The binder covers a stretch of target surface where a loop carrying acidic and aromatic side chains lies beside helices with charged groups and small patches for packing. The target is a DUF3775 domain-containing protein from an uncultured Roseobacter species, and the binder is a helical miniprotein of 87 residues.

Target sequence: MLDIAVTKVAQIILYGHEIDRAEAELRGFLETLNEDECHSLIAIMWIGRDSFSADEYSEALETAKREAVTPTADYLIGTPHFADHLEAGLELLGTSASDAEQSLL

Starting binder: SDLDNLTPAEAVERLRAEFDELAPILAREVAAASPADRPAAKRRMKRVLYAILDAIRYIKYVAERGGEEVDYSEVYRATLRLLRRLL

Backbone model:
């Protein structure tokens, strides 16, 4: 079970695809997330960049809790290709990122 | 984080030592892995390399707020070079 709603992840992905003009909006959205949501978001991204497999979601989540020393918005936005990683992470975790993104358009 | 107790320069020295120790071990594990085990070996190596890049970004953040200059370019480039070869 993800600790962040898939629609929230999809919204973050959509902002990320337009980061040149949507950075302020994305930062504001990320600042509304609680700690559990932030850790889940980071774990999803790590799975998408293949630092953890989908079978290792619990381990990625625990690692994010232990090592979350930078504000999530700074960390995520500063990660190259973060939106692509989140899309891949959702797909690997059995969720259609494309369907979730489409539901927001 | 363990890096919170170090100056930026000390933190870079620690990351360089970590890279020098672990990178060759992980690369040998990837090279020796069977086709079935190679994806997992690559994931372990990516995990370490991305952690080093994340740590460098944190060190840069701390150094900038403290008005300090720090030279992380060598470990940064070495880490990126290996990461690109894994992709």
């Amino acid at each position: 079970m993800l600790d962040i709603a898939v629609t929230k992840v999809a919204q973050i992905i959509l902002y990320g695809h337009e980061i040149d003009r949507a950075e302020a909006e994305l930062r504001g959205f990320l600042e509304t997330l609680n700690e559990d949501e932030c850790h889940s978001l980071i774990a999803i991204m790590w799975i998408g960049r293949d630092s953890f497999s989908a079978d290792e979601y619990s381990e990625a989540l625990e690692t994010a809790k232990r090592e979350a020393v930078t504000p999530t918005a700074d960390y995520l936005i500063g990660t190259p290709h973060f939106a692509d990683h989140l899309e891949a992470g959702l797909e690997l975790l059995g969720t259609s990122a494309s369907d979730a993104e489409q539901s927001l358009l | 984080s363990d890096l919170d107790n170090l100056t930026p320069a000390e933190a870079v020295e620690r990351l360089r030592a970590e890279f020098d120790e672990l990178a060759p071990i992980l690369a040998r594990e990837v090279a020796a892995a069977s086709p079935a085990d190679r994806p997992a070996a690559k994931r372990r190596m990516k995990r370490v390399l991305y952690a080093i890049l994340d740590a460098i970004r944190y060190i840069k953040y701390v150094a900038e707020r403290g008005g300090e200059e720090v030279d992380y370019s060598e470990v940064y480039r070495a880490t990126l070079r290996l990461l690109r070869r894994l992709l």

At the outset, the binder's second helix supplies the main contacts, running from the target's D50–S53 loop past R49 to Y75, G78 and T79. Every structure and outcome here comes from computer prediction, and none is measured.

## Trial 1: position 38

True or false: R38->L would boost the binder's predicted affinity?

Prediction: True, it goes up. Neither arginine nor leucine at this spot in helix 2 touches the target steadily, so the contacts do not explain the gain. The substitution is carried forward.

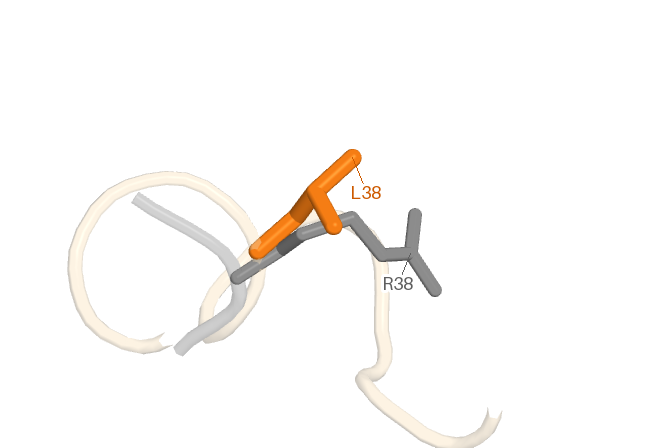
R38->L, with no target residue near enough to draw; close-ups show the old side chain in gray, the new in orange and target residues in blue. These views use one predicted model apiece and draw its polar contacts as dashes; the text counts only contacts that most of the models share.

## Trial 2: position 47

Is there any binding benefit from R47->V?

Prediction: None, it is a serious liability. The binder's R47, in helix 2, hydrogen-bonds to the backbone of target S51, packs against S51 and F52, and forms salt bridges with E56 and E59. Valine is short and uncharged, and probably cannot replace these interactions. The variant has no reliable docked position and is dropped.

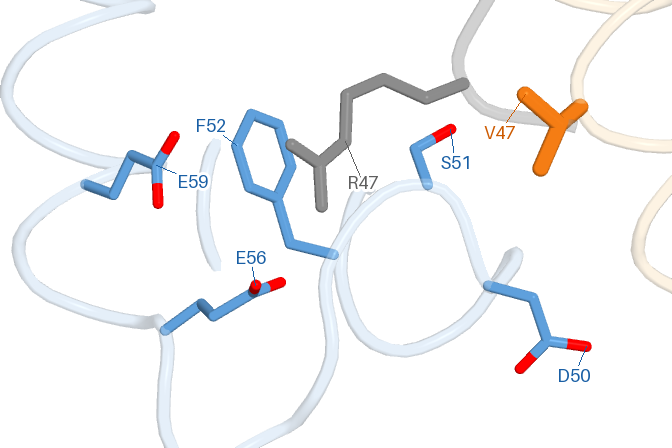
R47->V beside target D50, S51, F52, E56 and E59.

## Trial 3: position 47

How would you characterise the binding outcome of R47->K?

Prediction: Severely impaired binding, with no trustworthy placement on the target. Lysine keeps the positive charge, so charge alone seems insufficient. Arginine's longer reach and flat, branched tip may be what lets it engage backbone and acids together. R47 stays.

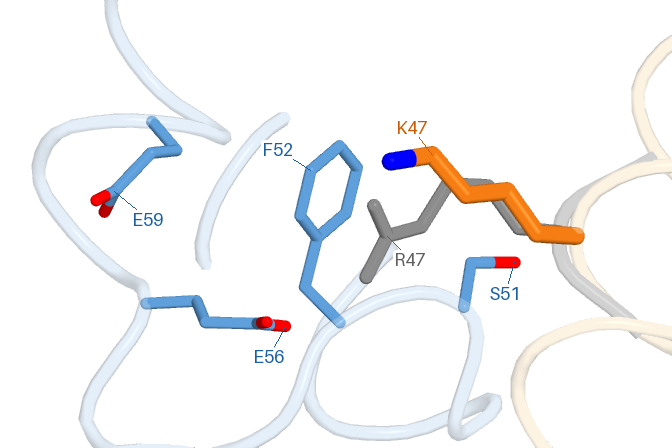
R47->K beside target S51, F52, E56 and E59.

## Trial 4: positions 4, 43 and 61

True or false: D4->Q/R43->Q/Y61->F would raise predicted affinity?

Prediction: False, it falls sharply. In the best design so far, binder D4 grazes target V69, R43 pairs with D50 and lies along the loop through S53, and Y61 rests on P71. The variant removes two charges and a hydroxyl, and its docking is uncertain. No single substitution can be blamed, and all are discarded.

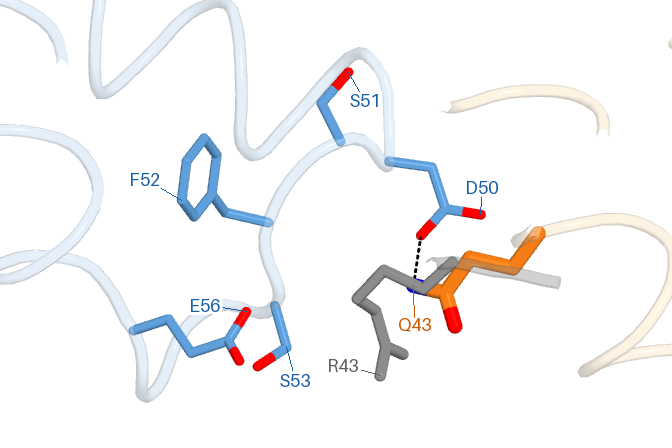
R43->Q beside target D50–S53 and E56.

## Trial 5: position 1

Does S1->W bring any binding benefit?

Prediction: No, it is a liability. The binder's terminal serine packs against target V69. Tryptophan may be too bulky there, though without a dependable model of the complex that remains a guess. Serine is kept.

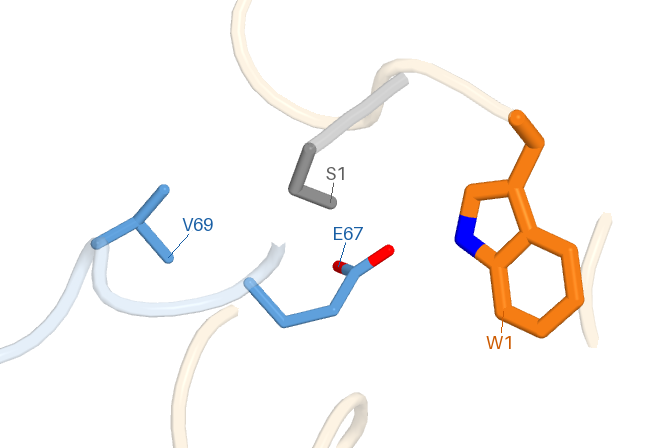
S1->W overlaid on the earlier pose, near target E67 and V69.

## Trial 6: positions 47 and 50

What is the binding outcome of R47->L/Y50->H?

Prediction: Greatly impaired binding, and no clear pose. Leucine cannot make binder R47's side-chain hydrogen bond or salt bridges, while histidine offers a smaller ring where Y50 lies against target R49. The earlier trials make R47 a likely culprit, leaving histidine's effect unknown. Neither is adopted.

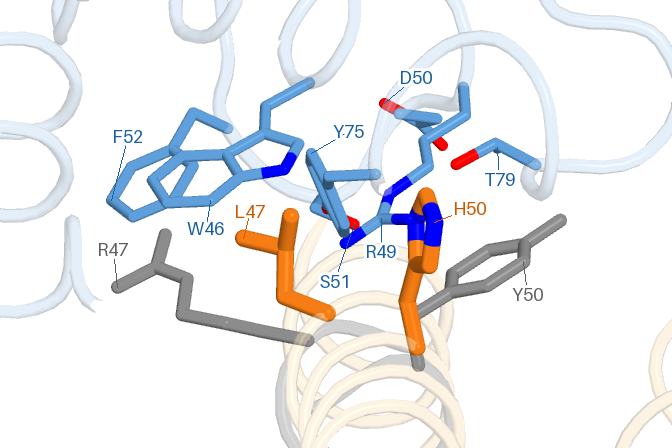
R47->L/Y50->H overlaid on the earlier pose, near target W46, R49–F52 and Y75.

## Trial 7: position 57

True or false: R57->I would strengthen predicted binding?

Prediction: True, and by a lot. Binder R57, in helix 2, packs against target Y75, G78 and T79 and hydrogen-bonds to T79. Isoleucine gives up the bond but keeps the packing, suggesting that a compact, nonpolar side chain suits this patch in this pose.

Elsewhere, binder Y61 gains contact with target T70 and D74, and binder Y76 with P80, while R43 loses its packing on S51–S53. The substitution joins the best design so far.

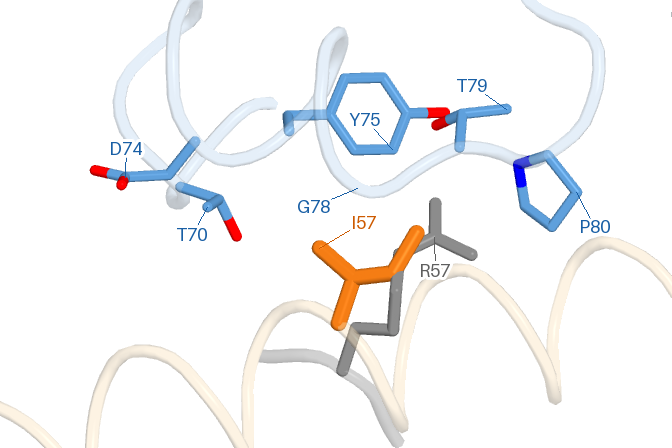
R57->I beside target Y75, G78, T79 and P80.

## Trial 8: positions 27 and 57

Is anything gained from A27->E/I57->N?

Prediction: No, binding weakens. Binder position 27, in helix 1, has no lasting target contact either way. N57 hydrogen-bonds to the backbone of target Y75 and packs on Y75 and G78 but no longer on T79, and binder R47 loses its salt bridge to E56. The new bond may not repay the lost packing, although E27 could also contribute. Both are set aside.

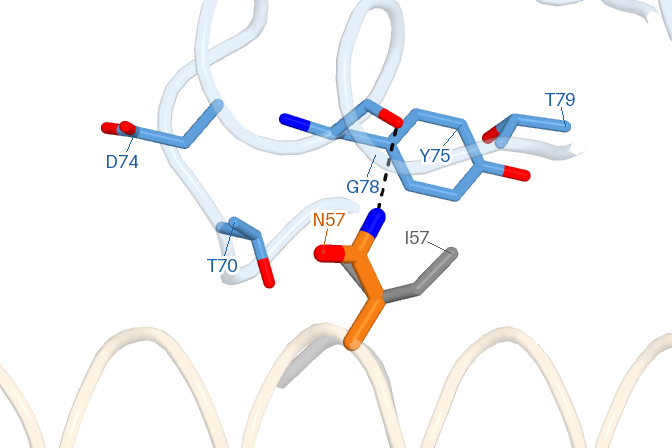
I57->N beside target Y75, G78 and T79.

## Trial 9: position 43

How would you describe binding after R43->S?

Prediction: Essentially unchanged. Serine loses binder R43's salt bridge to target D50, and R47 loses its bonds to S51 and E56. These contacts evidently can be spared in this design, so a visible salt bridge need not be a valuable one. With no gain, R43 remains.

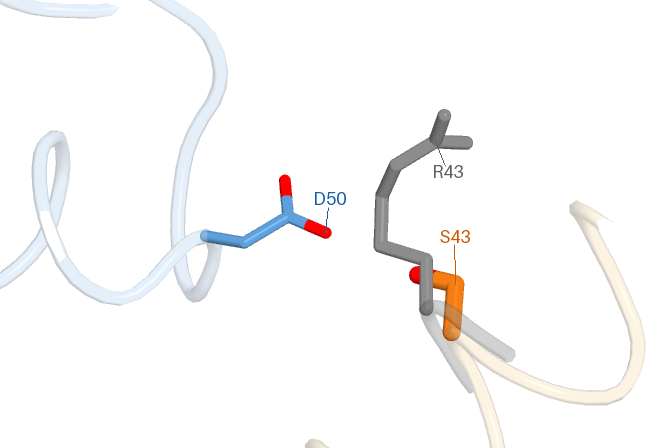
R43->S beside target D50.

## Trial 10: positions 54 and 80

True or false: D54->E/L80->H would improve predicted affinity?

Prediction: False, it drops steeply. Binder D54, in helix 2, forms a salt bridge with target R49 and a hydrogen bond with Y75. Glutamate, one carbon longer, loses both and merely packs on Y75, while binder I57 slips off T79. In helix 3, histidine touches target P80 as leucine does. A misplaced carboxylate is the likelier cause, though it is not tested alone. Neither substitution is kept.

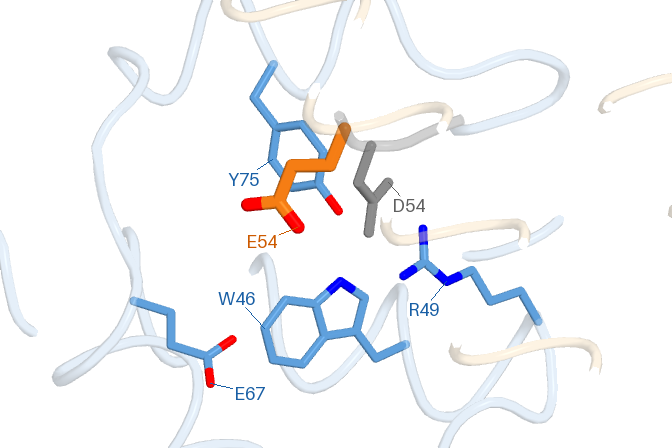
D54->E beside target W46, R49, E67 and Y75.

## Trial 11: position 61

Is there a binding benefit from Y61->I?

Prediction: None, it does major harm. Binder Y61, in helix 2, spreads across target T70, P71 and D74, whereas isoleucine reaches only D74. Binder R47 gains packing on S51, but that apparently cannot make up for the broad ring. Tyrosine stays.

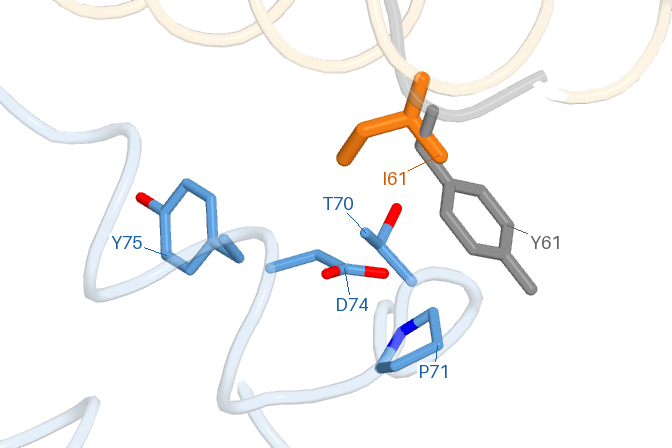
Y61->I beside target T70, P71, D74 and Y75.

## Trial 12: position 61

How does binding fare with Y61->P?

Prediction: It is heavily impaired. Proline keeps none of tyrosine's contacts and may also distort the helix. Binder R43 regains packing on target S51–S53, but binder L80 leaves P80. As with isoleucine, losing the ring's coverage plausibly matters, and the substitution is dropped.

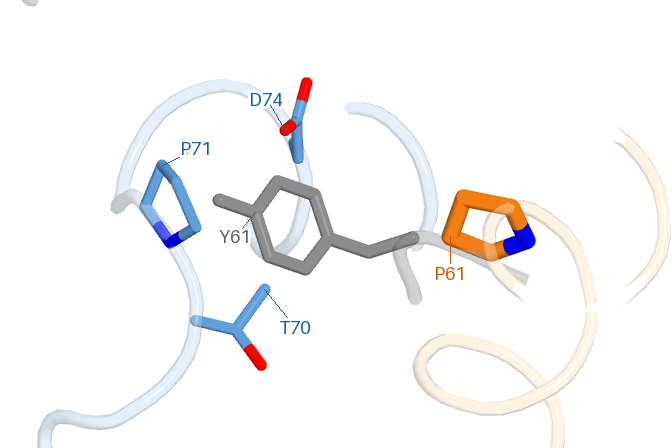
Y61->P beside target T70, P71 and D74.

## Trial 13: positions 5 and 53

True or false: N5->G/L53->Q would boost predicted affinity?

Prediction: True, it rises. Binder position 5, in a loop, makes no steady contact before or after. In helix 2, glutamine gives up L53's packing on target P80. Binder Y76 and L80 also leave P80, while R43 settles against S51–S53. The binder may seat better toward that loop, but neither substitution can claim the credit alone. Both are carried forward.

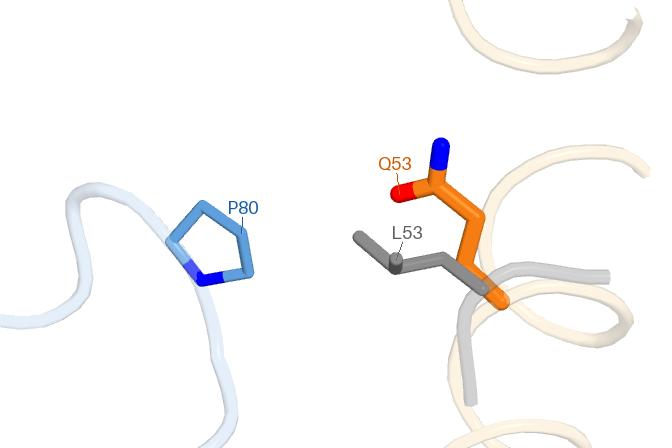
L53->Q beside target P80.

## Trial 14: positions 46, 47 and 50

Would K46->F/R47->Q/Y50->R offer any binding benefit?

Prediction: No, it is a heavy liability, with no convincing docked structure. The substitutions remove the binder charges that pair with target D50 (from K46) and E56 (from R47). They also put a positive charge where Y50 packs against target R49. Lost attraction and added repulsion could both contribute, and the set is discarded.

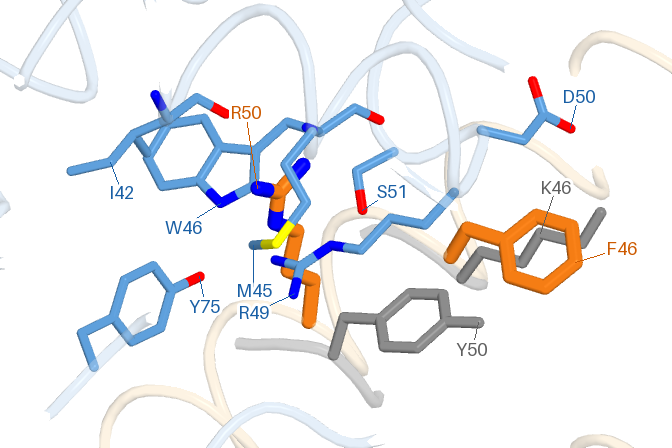
K46->F/Y50->R overlaid on the earlier pose, near target W46, R49, D50 and S51.

## Trial 15: positions 57, 82 and 86

What binding outcome follows from I57->N/L82->G/L86->K?

Prediction: Improved binding. The pose shifts, and binder position 57 trades target Y75, G78 and T79 for P80. In helix 3, where neither leucine makes steady contact, G82 brushes target E67 and K86 forms a salt bridge with it.

Binder Y61 leaves T70 to pack against and hydrogen-bond with E23, Y58 moves from V69 to D74, and R47 loses its bridge to E56. Since N57 also appears in the weaker design of trial 8, its value may depend on its companions and the pose. All three substitutions are kept.

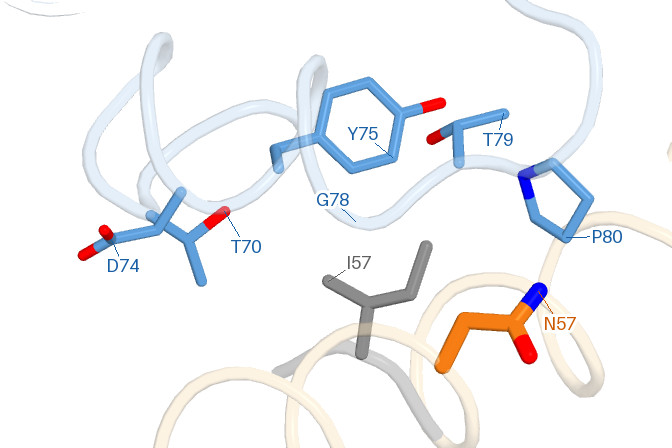
I57->N beside target Y75, G78, T79 and P80.

## Trial 16: positions 57, 58 and 85

True or false: N57->I/Y58->A/R85->E would lift predicted affinity?

Prediction: False, it falls a long way. Binder I57 touches target G78 instead of P80, alanine loses Y58's packing on T70 and D74, and Y61 stops packing on E23. In helix 3, E85 turns R85's like-charge encounter with target R66 into a salt bridge, but now sits near the negative E67. Binder R47 regains E56. Lost aromatic packing may outweigh these new bridges, though the effects cannot be separated. None is retained.

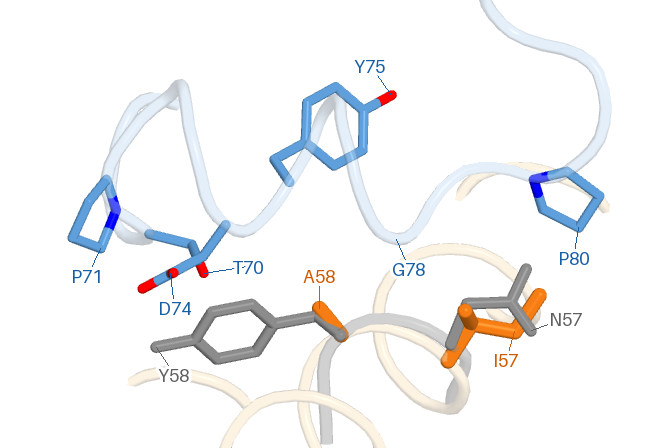
N57->I/Y58->A beside target T70, D74, G78 and P80.

## What the target wants

The best design overall comes from trial 15. It carries N5->G/R38->L/L53->Q/R57->N/L82->G/L86->K, has a confidently modelled interface, and is predicted to bind far better than the start.

Final binder: SDLDGLTPAEAVERLRAEFDELAPILAREVAAASPADLPAAKRRMKRVLYAIQDAINYIKYVAERGGEEVDYSEVYRATLRGLRRKL

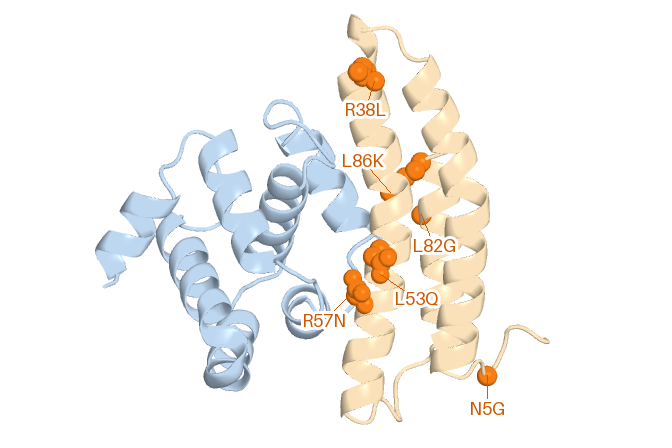
The final complex, with the target pale blue, the binder pale orange and side chains that differ from the start as orange spheres.

The predictions favor a binder anchored along helix 2. Single substitutions give the clearest support for arginine at 47, against the target's S51 and F52, and for tyrosine at 61, which ends up packing on E23, D74, I77 and G78 and hydrogen-bonding to E23 and R27.

Grouped substitutions suggest, less firmly, a short acid at binder 54 for target R49 and Y75, tyrosines at 50 and 58 for packing, and positive charges at 46 and 86 facing D50 and E67. Position 57 depends on context: isoleucine beats arginine in the earlier pose, while asparagine fits the final one. Position 43 tolerates serine where tested.

The predictions argue against replacing R47, even with lysine, putting a small side chain or proline at 61, or adding tryptophan at position 1. They also give reason for caution about lengthening D54 or removing the ring of Y58.